# Editing an antibody against a TusA-related sulfurtransferase

The target is a TusA-related sulfurtransferase from Proteinivoraceae, possibly one domain of the full protein. Its site combines an exposed strand, nearby loops and a helical face.

Target sequence: MRKLDARGLACPEPLLMFKRELDLGGSFQLTVDSNVAKENISRFCNSKGVKYQLEEEGAEYTFKVGS

Starting antibody Fv: VH: QVQLVQSGAEVKKPGSSVKVSCKASGGSIRDATIGWVRQAPGQGLEWVGSVFPMLDHANYARKFQGRVTITADKSSNIAYMELTSLRFEDTAVYYCAREEFREEDGVIRYNPHAFDVWGQGTTVTVSS VL: QSALTQPPSASGSPGQSVTISCTGTYNDIKFLDRVSWYQQHAGKVPKLMIFEASKRASGVPDRFSGSKSGNTASLTVSGLQAEDEADYYCSSVDTEKSERVFGGGTKLTVL

Numbering is sequential along each chain. Every structure and binding outcome here comes from prediction, not measurement.

Initially, heavy-chain CDR-H3 pairs backbone to backbone with the target strand at K3 and D5. CDR-H2 covers target helix residues E13, L16 and M17, while the light chain reaches the target loops around A10 and D33. Each variant is compared with the parent sequence, meaning the best design so far.

## Heavy-chain R109A

The R109A variant is predicted to bind worse. This CDR-H3 arginine lies against target D5 and forms a salt bridge with it, whereas alanine hardly reaches it. That pairing apparently outweighs any repulsion from nearby target R7, and arginine stays.

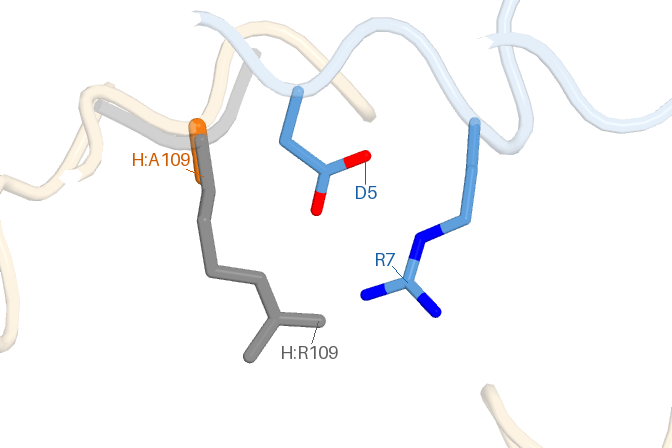
Heavy-chain R109A is shown near target D5 and R7, with the old side chain gray, the new one orange and target residues blue. Here and below, any dashes link polar atoms that lie close in one sampled model; only those that persist from model to model count as bonds in the text.

## Heavy-chain Y110W

Y110W is predicted to bind less avidly than the parent sequence. In CDR-H3, tyrosine rests against target L4, L9 and M17 and shares a backbone hydrogen bond with D5. Tryptophan keeps everything except the L9 contact, suggesting that its larger ring fits this hydrophobic patch less well.

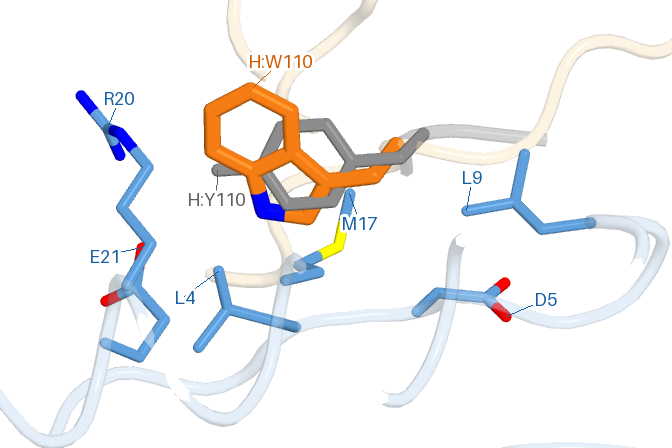
Heavy-chain Y110W appears with target L4, D5, L9 and M17.

## Heavy-chain G106I

G106I seems to hurt predicted binding badly. Glycine only grazes target K3; isoleucine settles against it, while heavy-chain F52 loses contact with target E13. CDR-H3 may need glycine's backbone freedom more than an added contact.

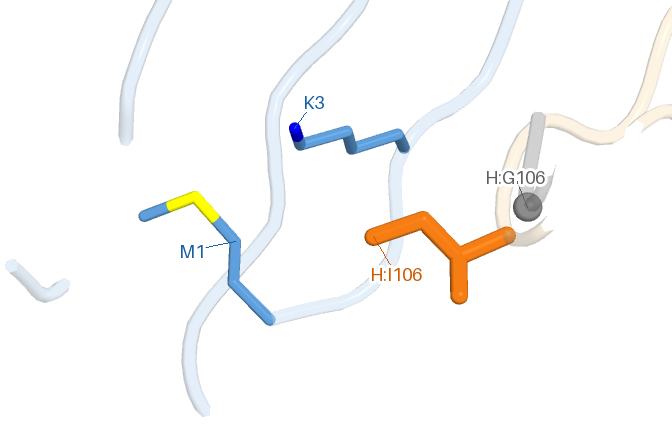
Heavy-chain G106I is drawn beside target M1 and K3.

## Heavy-chain L55H

Grafting L55H onto the parent sequence greatly loosens its predicted grip. This CDR-H2 leucine nestles against target E13, L16 and M17. The variant cannot be placed reliably, but polar histidine plausibly suits this largely greasy surface poorly.

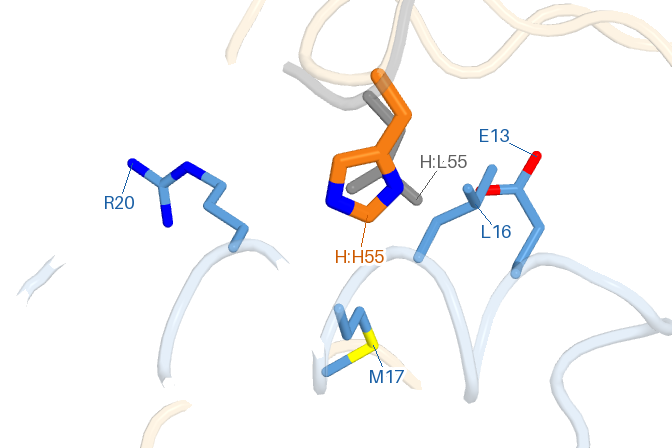
Heavy-chain L55H is shown with target E13, L16, M17 and R20.

## Heavy-chain L55P

For L55P, the computed verdict is strongly unfavorable. No dependable binding geometry emerges. Proline lacks leucine's reach toward the target helix and may also distort CDR-H2.

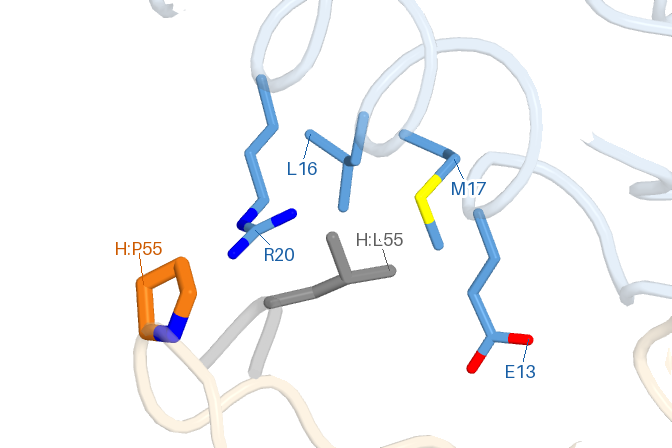
Heavy-chain L55P is overlaid on the parent's pose near target E13, L16, M17 and R20.

## Light-chain S98Y

The S98Y variant is predicted to bind better. In CDR-L3, serine's hydrogen bond to the target C11 backbone gives way to tyrosine packing against A10. Elsewhere, light-chain K30 gains a hydrogen bond to the target D33 backbone, and heavy-chain F52 loses contact with target E13. Covering a small nonpolar residue with a ring may explain the gain. S98Y joins the parent sequence.

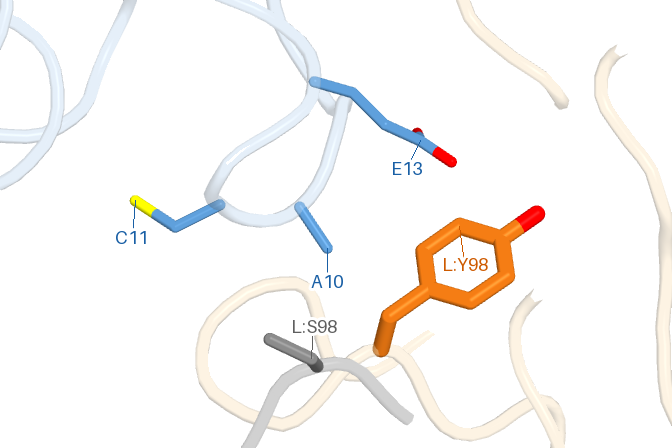
Light-chain S98Y appears beside target A10, C11 and E13.

## Heavy-chain N111Y

N111Y is expected to bind about as well as the parent sequence. The CDR-H3 asparagine skims target D5, R7 and L9, while tyrosine makes fuller contact with R7 and G8. Light-chain K30 loses its bond to target D33, perhaps offsetting that packing. Asparagine stays.

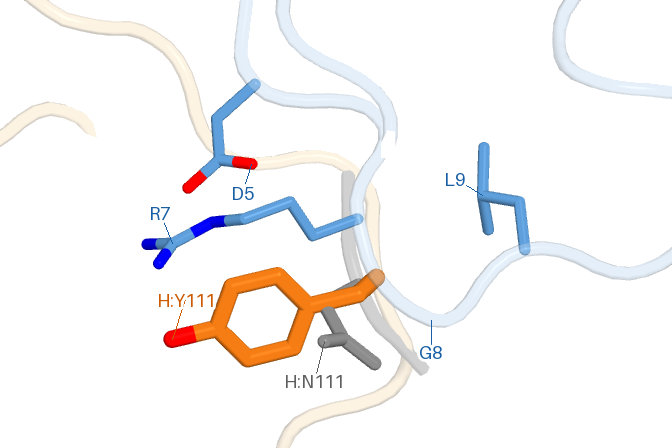
Heavy-chain N111Y is drawn with target D5, R7, G8 and L9.

## Light-chain Y98D

Y98D seems to hurt predicted binding severely. Aspartate keeps contact with target A10, adds C11 and hydrogen-bonds to its backbone, yet light-chain K30 and R34 both lose their links to target D33. Those losses, or exchanging a broad ring for a charge that is costly to bury, may outweigh the local additions.

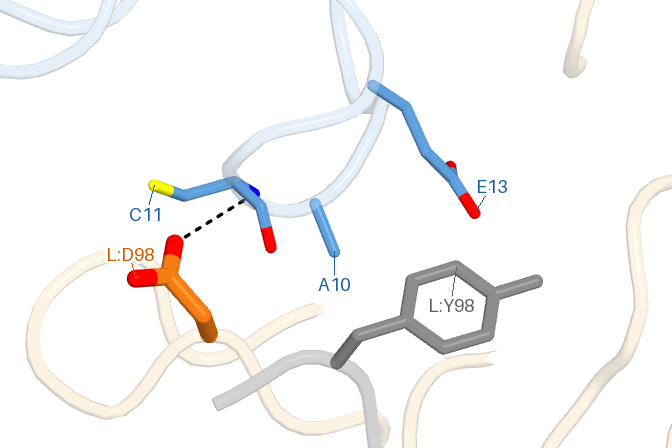
Light-chain Y98D is shown near target A10, C11 and E13.

## Heavy-chain L55W

Putting L55W into the parent sequence sharply weakens its modelled grip. Leucine's fit against target E13, L16 and M17 gives way to an uncertain arrangement. Since tryptophan is also hydrophobic, the histidine, proline and tryptophan results together suggest that leucine's size and shape matter.

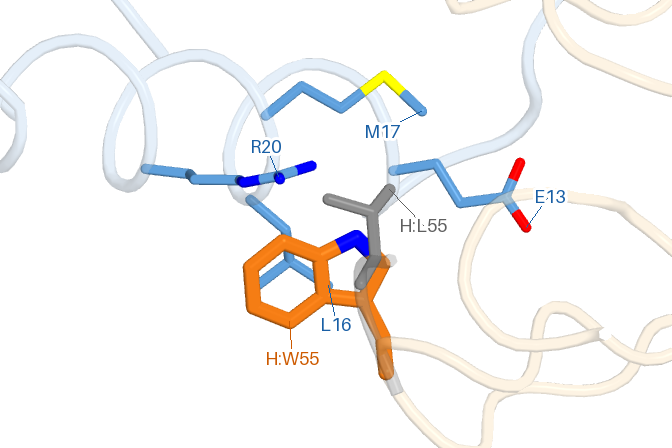
Heavy-chain L55W appears with target E13, L16, M17 and R20.

## Light-chain R34L

Looking at R34L, the predicted verdict is strongly unfavorable. This CDR-L1 arginine forms a salt bridge with target D33, which leucine cannot supply. Losing it is a plausible cause, though the variant's placement is too uncertain to confirm this.

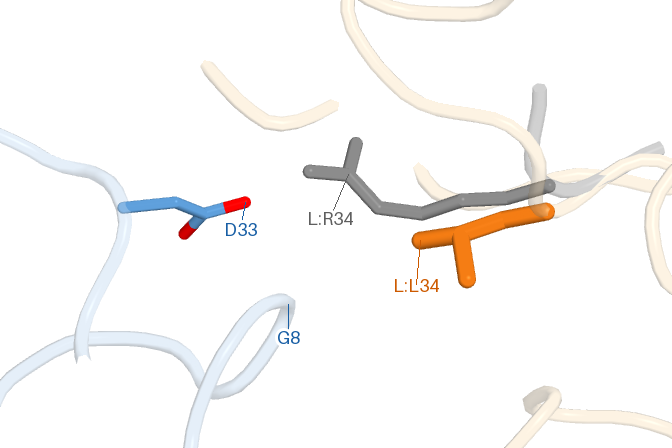
Light-chain R34L is superimposed on the parent's pose beside target G8 and D33.

## Heavy-chain V107L

The V107L variant is predicted to bind much worse. Valine leans on target K3, just where CDR-H3 pairs with the target strand; leucine yields no trustworthy complex. Valine branches close to the backbone and favors extended conformations, which may support that pairing.

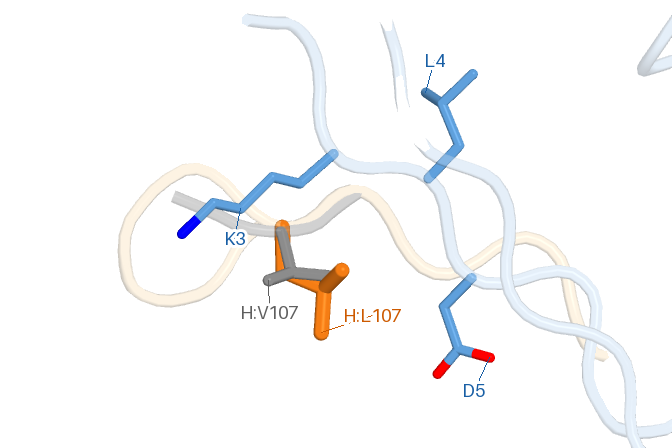
Heavy-chain V107L is drawn alongside target K3, L4 and D5.

## Heavy-chain Y110F

Y110F is expected to bind about as avidly as the parent sequence. Phenylalanine preserves contact with target L4 and M17 and the backbone bond to D5. It also reaches L9, which tyrosine misses in this parent, while light-chain K30 loses its bond to target D33. The hydroxyl appears dispensable, but the edit is not carried forward.

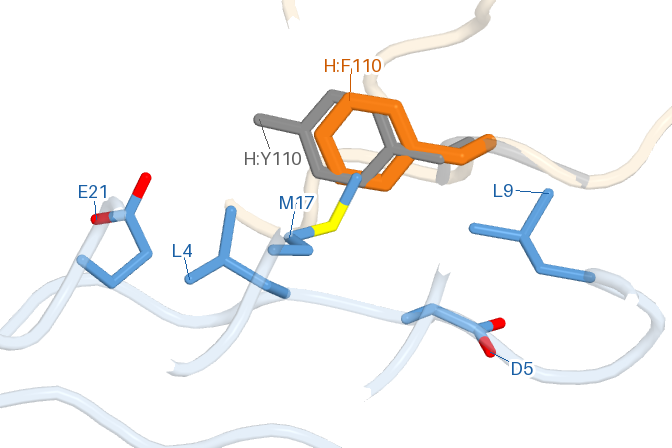
Heavy-chain Y110F is shown among target L4, D5, L9 and M17.

## Light-chain K30Y

K30Y seems to damage predicted binding greatly. In the parent, this CDR-L1 lysine hydrogen-bonds to the target D33 backbone; with tyrosine, the binding geometry is unresolved. Other variants lose that bond at little cost, so the ring's bulk or the missing charge may matter more.

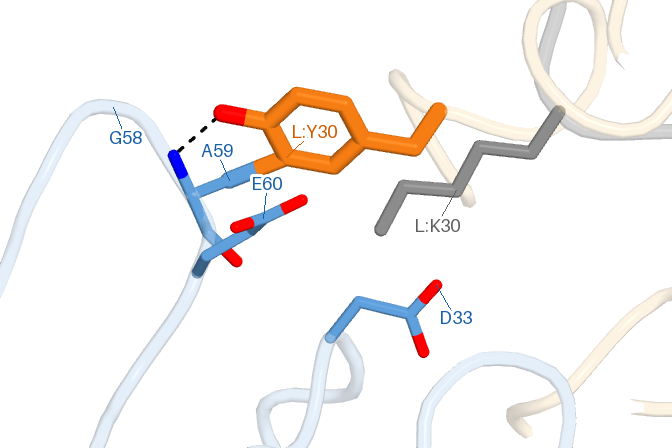
Light-chain K30Y appears near target D33, G58, A59 and E60.

## Heavy-chain P112Y

Grafting P112Y onto the parent sequence leaves its predicted grip essentially unchanged. The CDR-H3 proline touches target L9, whereas tyrosine finds no consistent partner, and light-chain K30 loses its bond to target D33. Neither contact appears essential, though proline is retained.

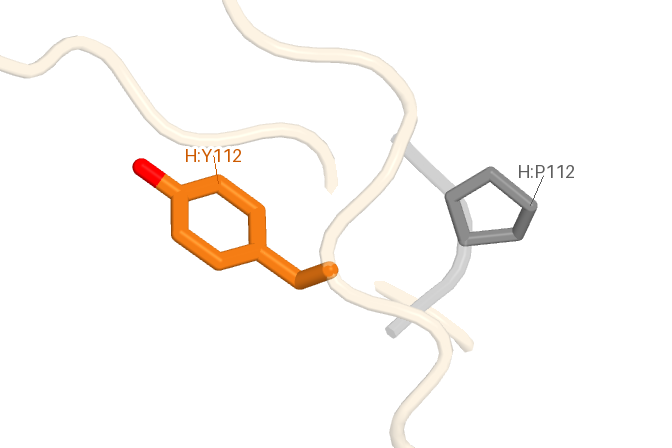
Heavy-chain P112Y is shown with the old binder laid onto the new pose and no target residue close enough to draw.

## Heavy-chain M54I

For M54I, the computed verdict is favorable. The CDR-H2 methionine lies against target R20, while isoleucine only brushes M17 and R20. The contacts do not explain the gain, although a less flexible side chain might steady the loop. M54I joins the parent sequence.

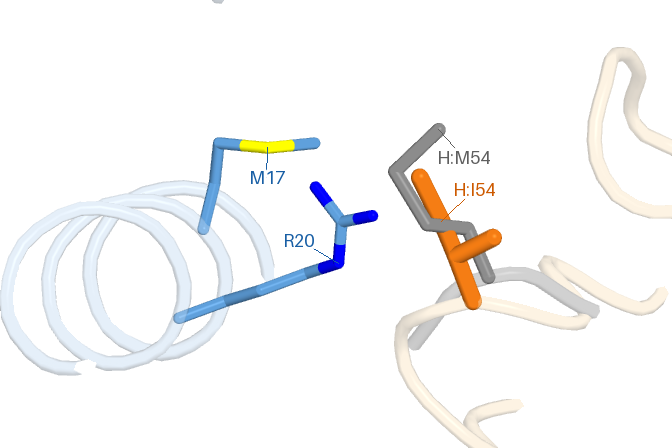
Heavy-chain M54I is drawn beside target M17 and R20.

## Heavy-chain R109A on the updated parent

Here the R109A variant is predicted to bind far worse. Arginine still supplies packing and a salt bridge to target D5, and with alanine the antibody has no reliable placement. This reinforces the inference that the pairing matters.

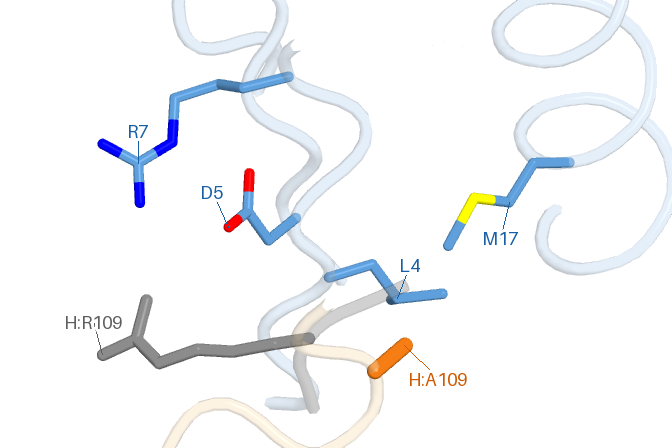
Heavy-chain R109A appears with target L4, D5, R7 and M17.

## Light-chain Y98S

Y98S is expected to bind far less avidly than the parent sequence. Serine recovers its hydrogen bond to the target C11 backbone but gives up packing against A10, and heavy-chain H57 loses its hydrogen bond to target E13. As with aspartate, the bond to C11 seems a poor substitute for the ring.

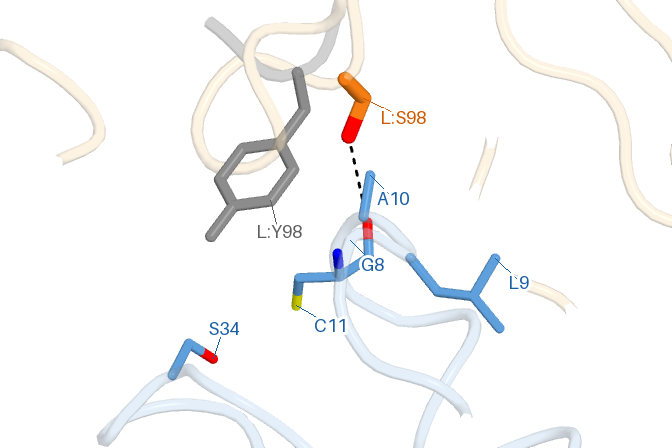
Light-chain Y98S is shown near target G8, L9, A10, C11 and S34.

## Heavy-chain M54I + light-chain S98Y

The best design carries heavy-chain M54I + light-chain S98Y. It is predicted to bind far better than the starting antibody, with a confidently modelled interface.

Final sequence: VH: QVQLVQSGAEVKKPGSSVKVSCKASGGSIRDATIGWVRQAPGQGLEWVGSVFPILDHANYARKFQGRVTITADKSSNIAYMELTSLRFEDTAVYYCAREEFREEDGVIRYNPHAFDVWGQGTTVTVSS VL: QSALTQPPSASGSPGQSVTISCTGTYNDIKFLDRVSWYQQHAGKVPKLMIFEASKRASGVPDRFSGSKSGNTASLTVSGLQAEDEADYYCSSVDTEKYERVFGGGTKLTVL

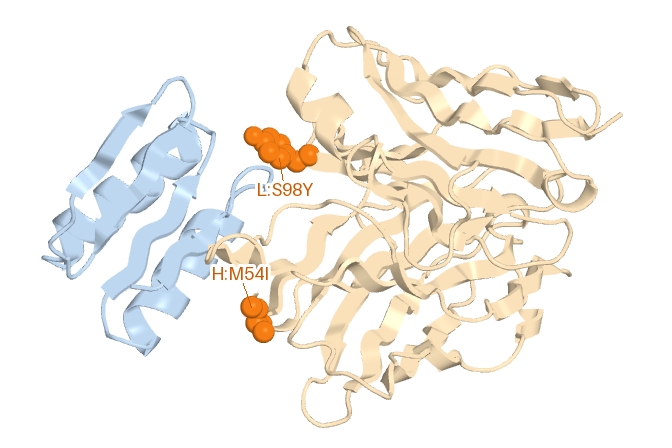
The final complex shows the target in pale blue and the antibody in pale orange, with heavy-chain I54 and light-chain Y98 as orange spheres.

## What this target wants from a binder

Along the target strand, the predictions favor backbone pairing through heavy-chain I108 and Y110, with heavy-chain R109 supplying a positive charge opposite target D5. Heavy-chain position 110 accepts tyrosine or phenylalanine over target L4 and M17, but tryptophan fares worse. Heavy-chain G106 and V107 are best left unenlarged, whereas 111 and 112 each tolerate tyrosine.

On the target helix, the models favor leucine at heavy-chain 55 over histidine, proline or tryptophan, with isoleucine beside it at 54. Heavy-chain F52 adds aromatic packing, and heavy-chain H57 and N59 hydrogen-bond to target E13.

At the target loops, the predictions favor tyrosine at light-chain 98 against target A10 and disfavor small polar replacements. They also argue against exchanging light-chain K30 and R34 for uncharged, bulky or greasy side chains, even though neither shows a steady target contact in the final model.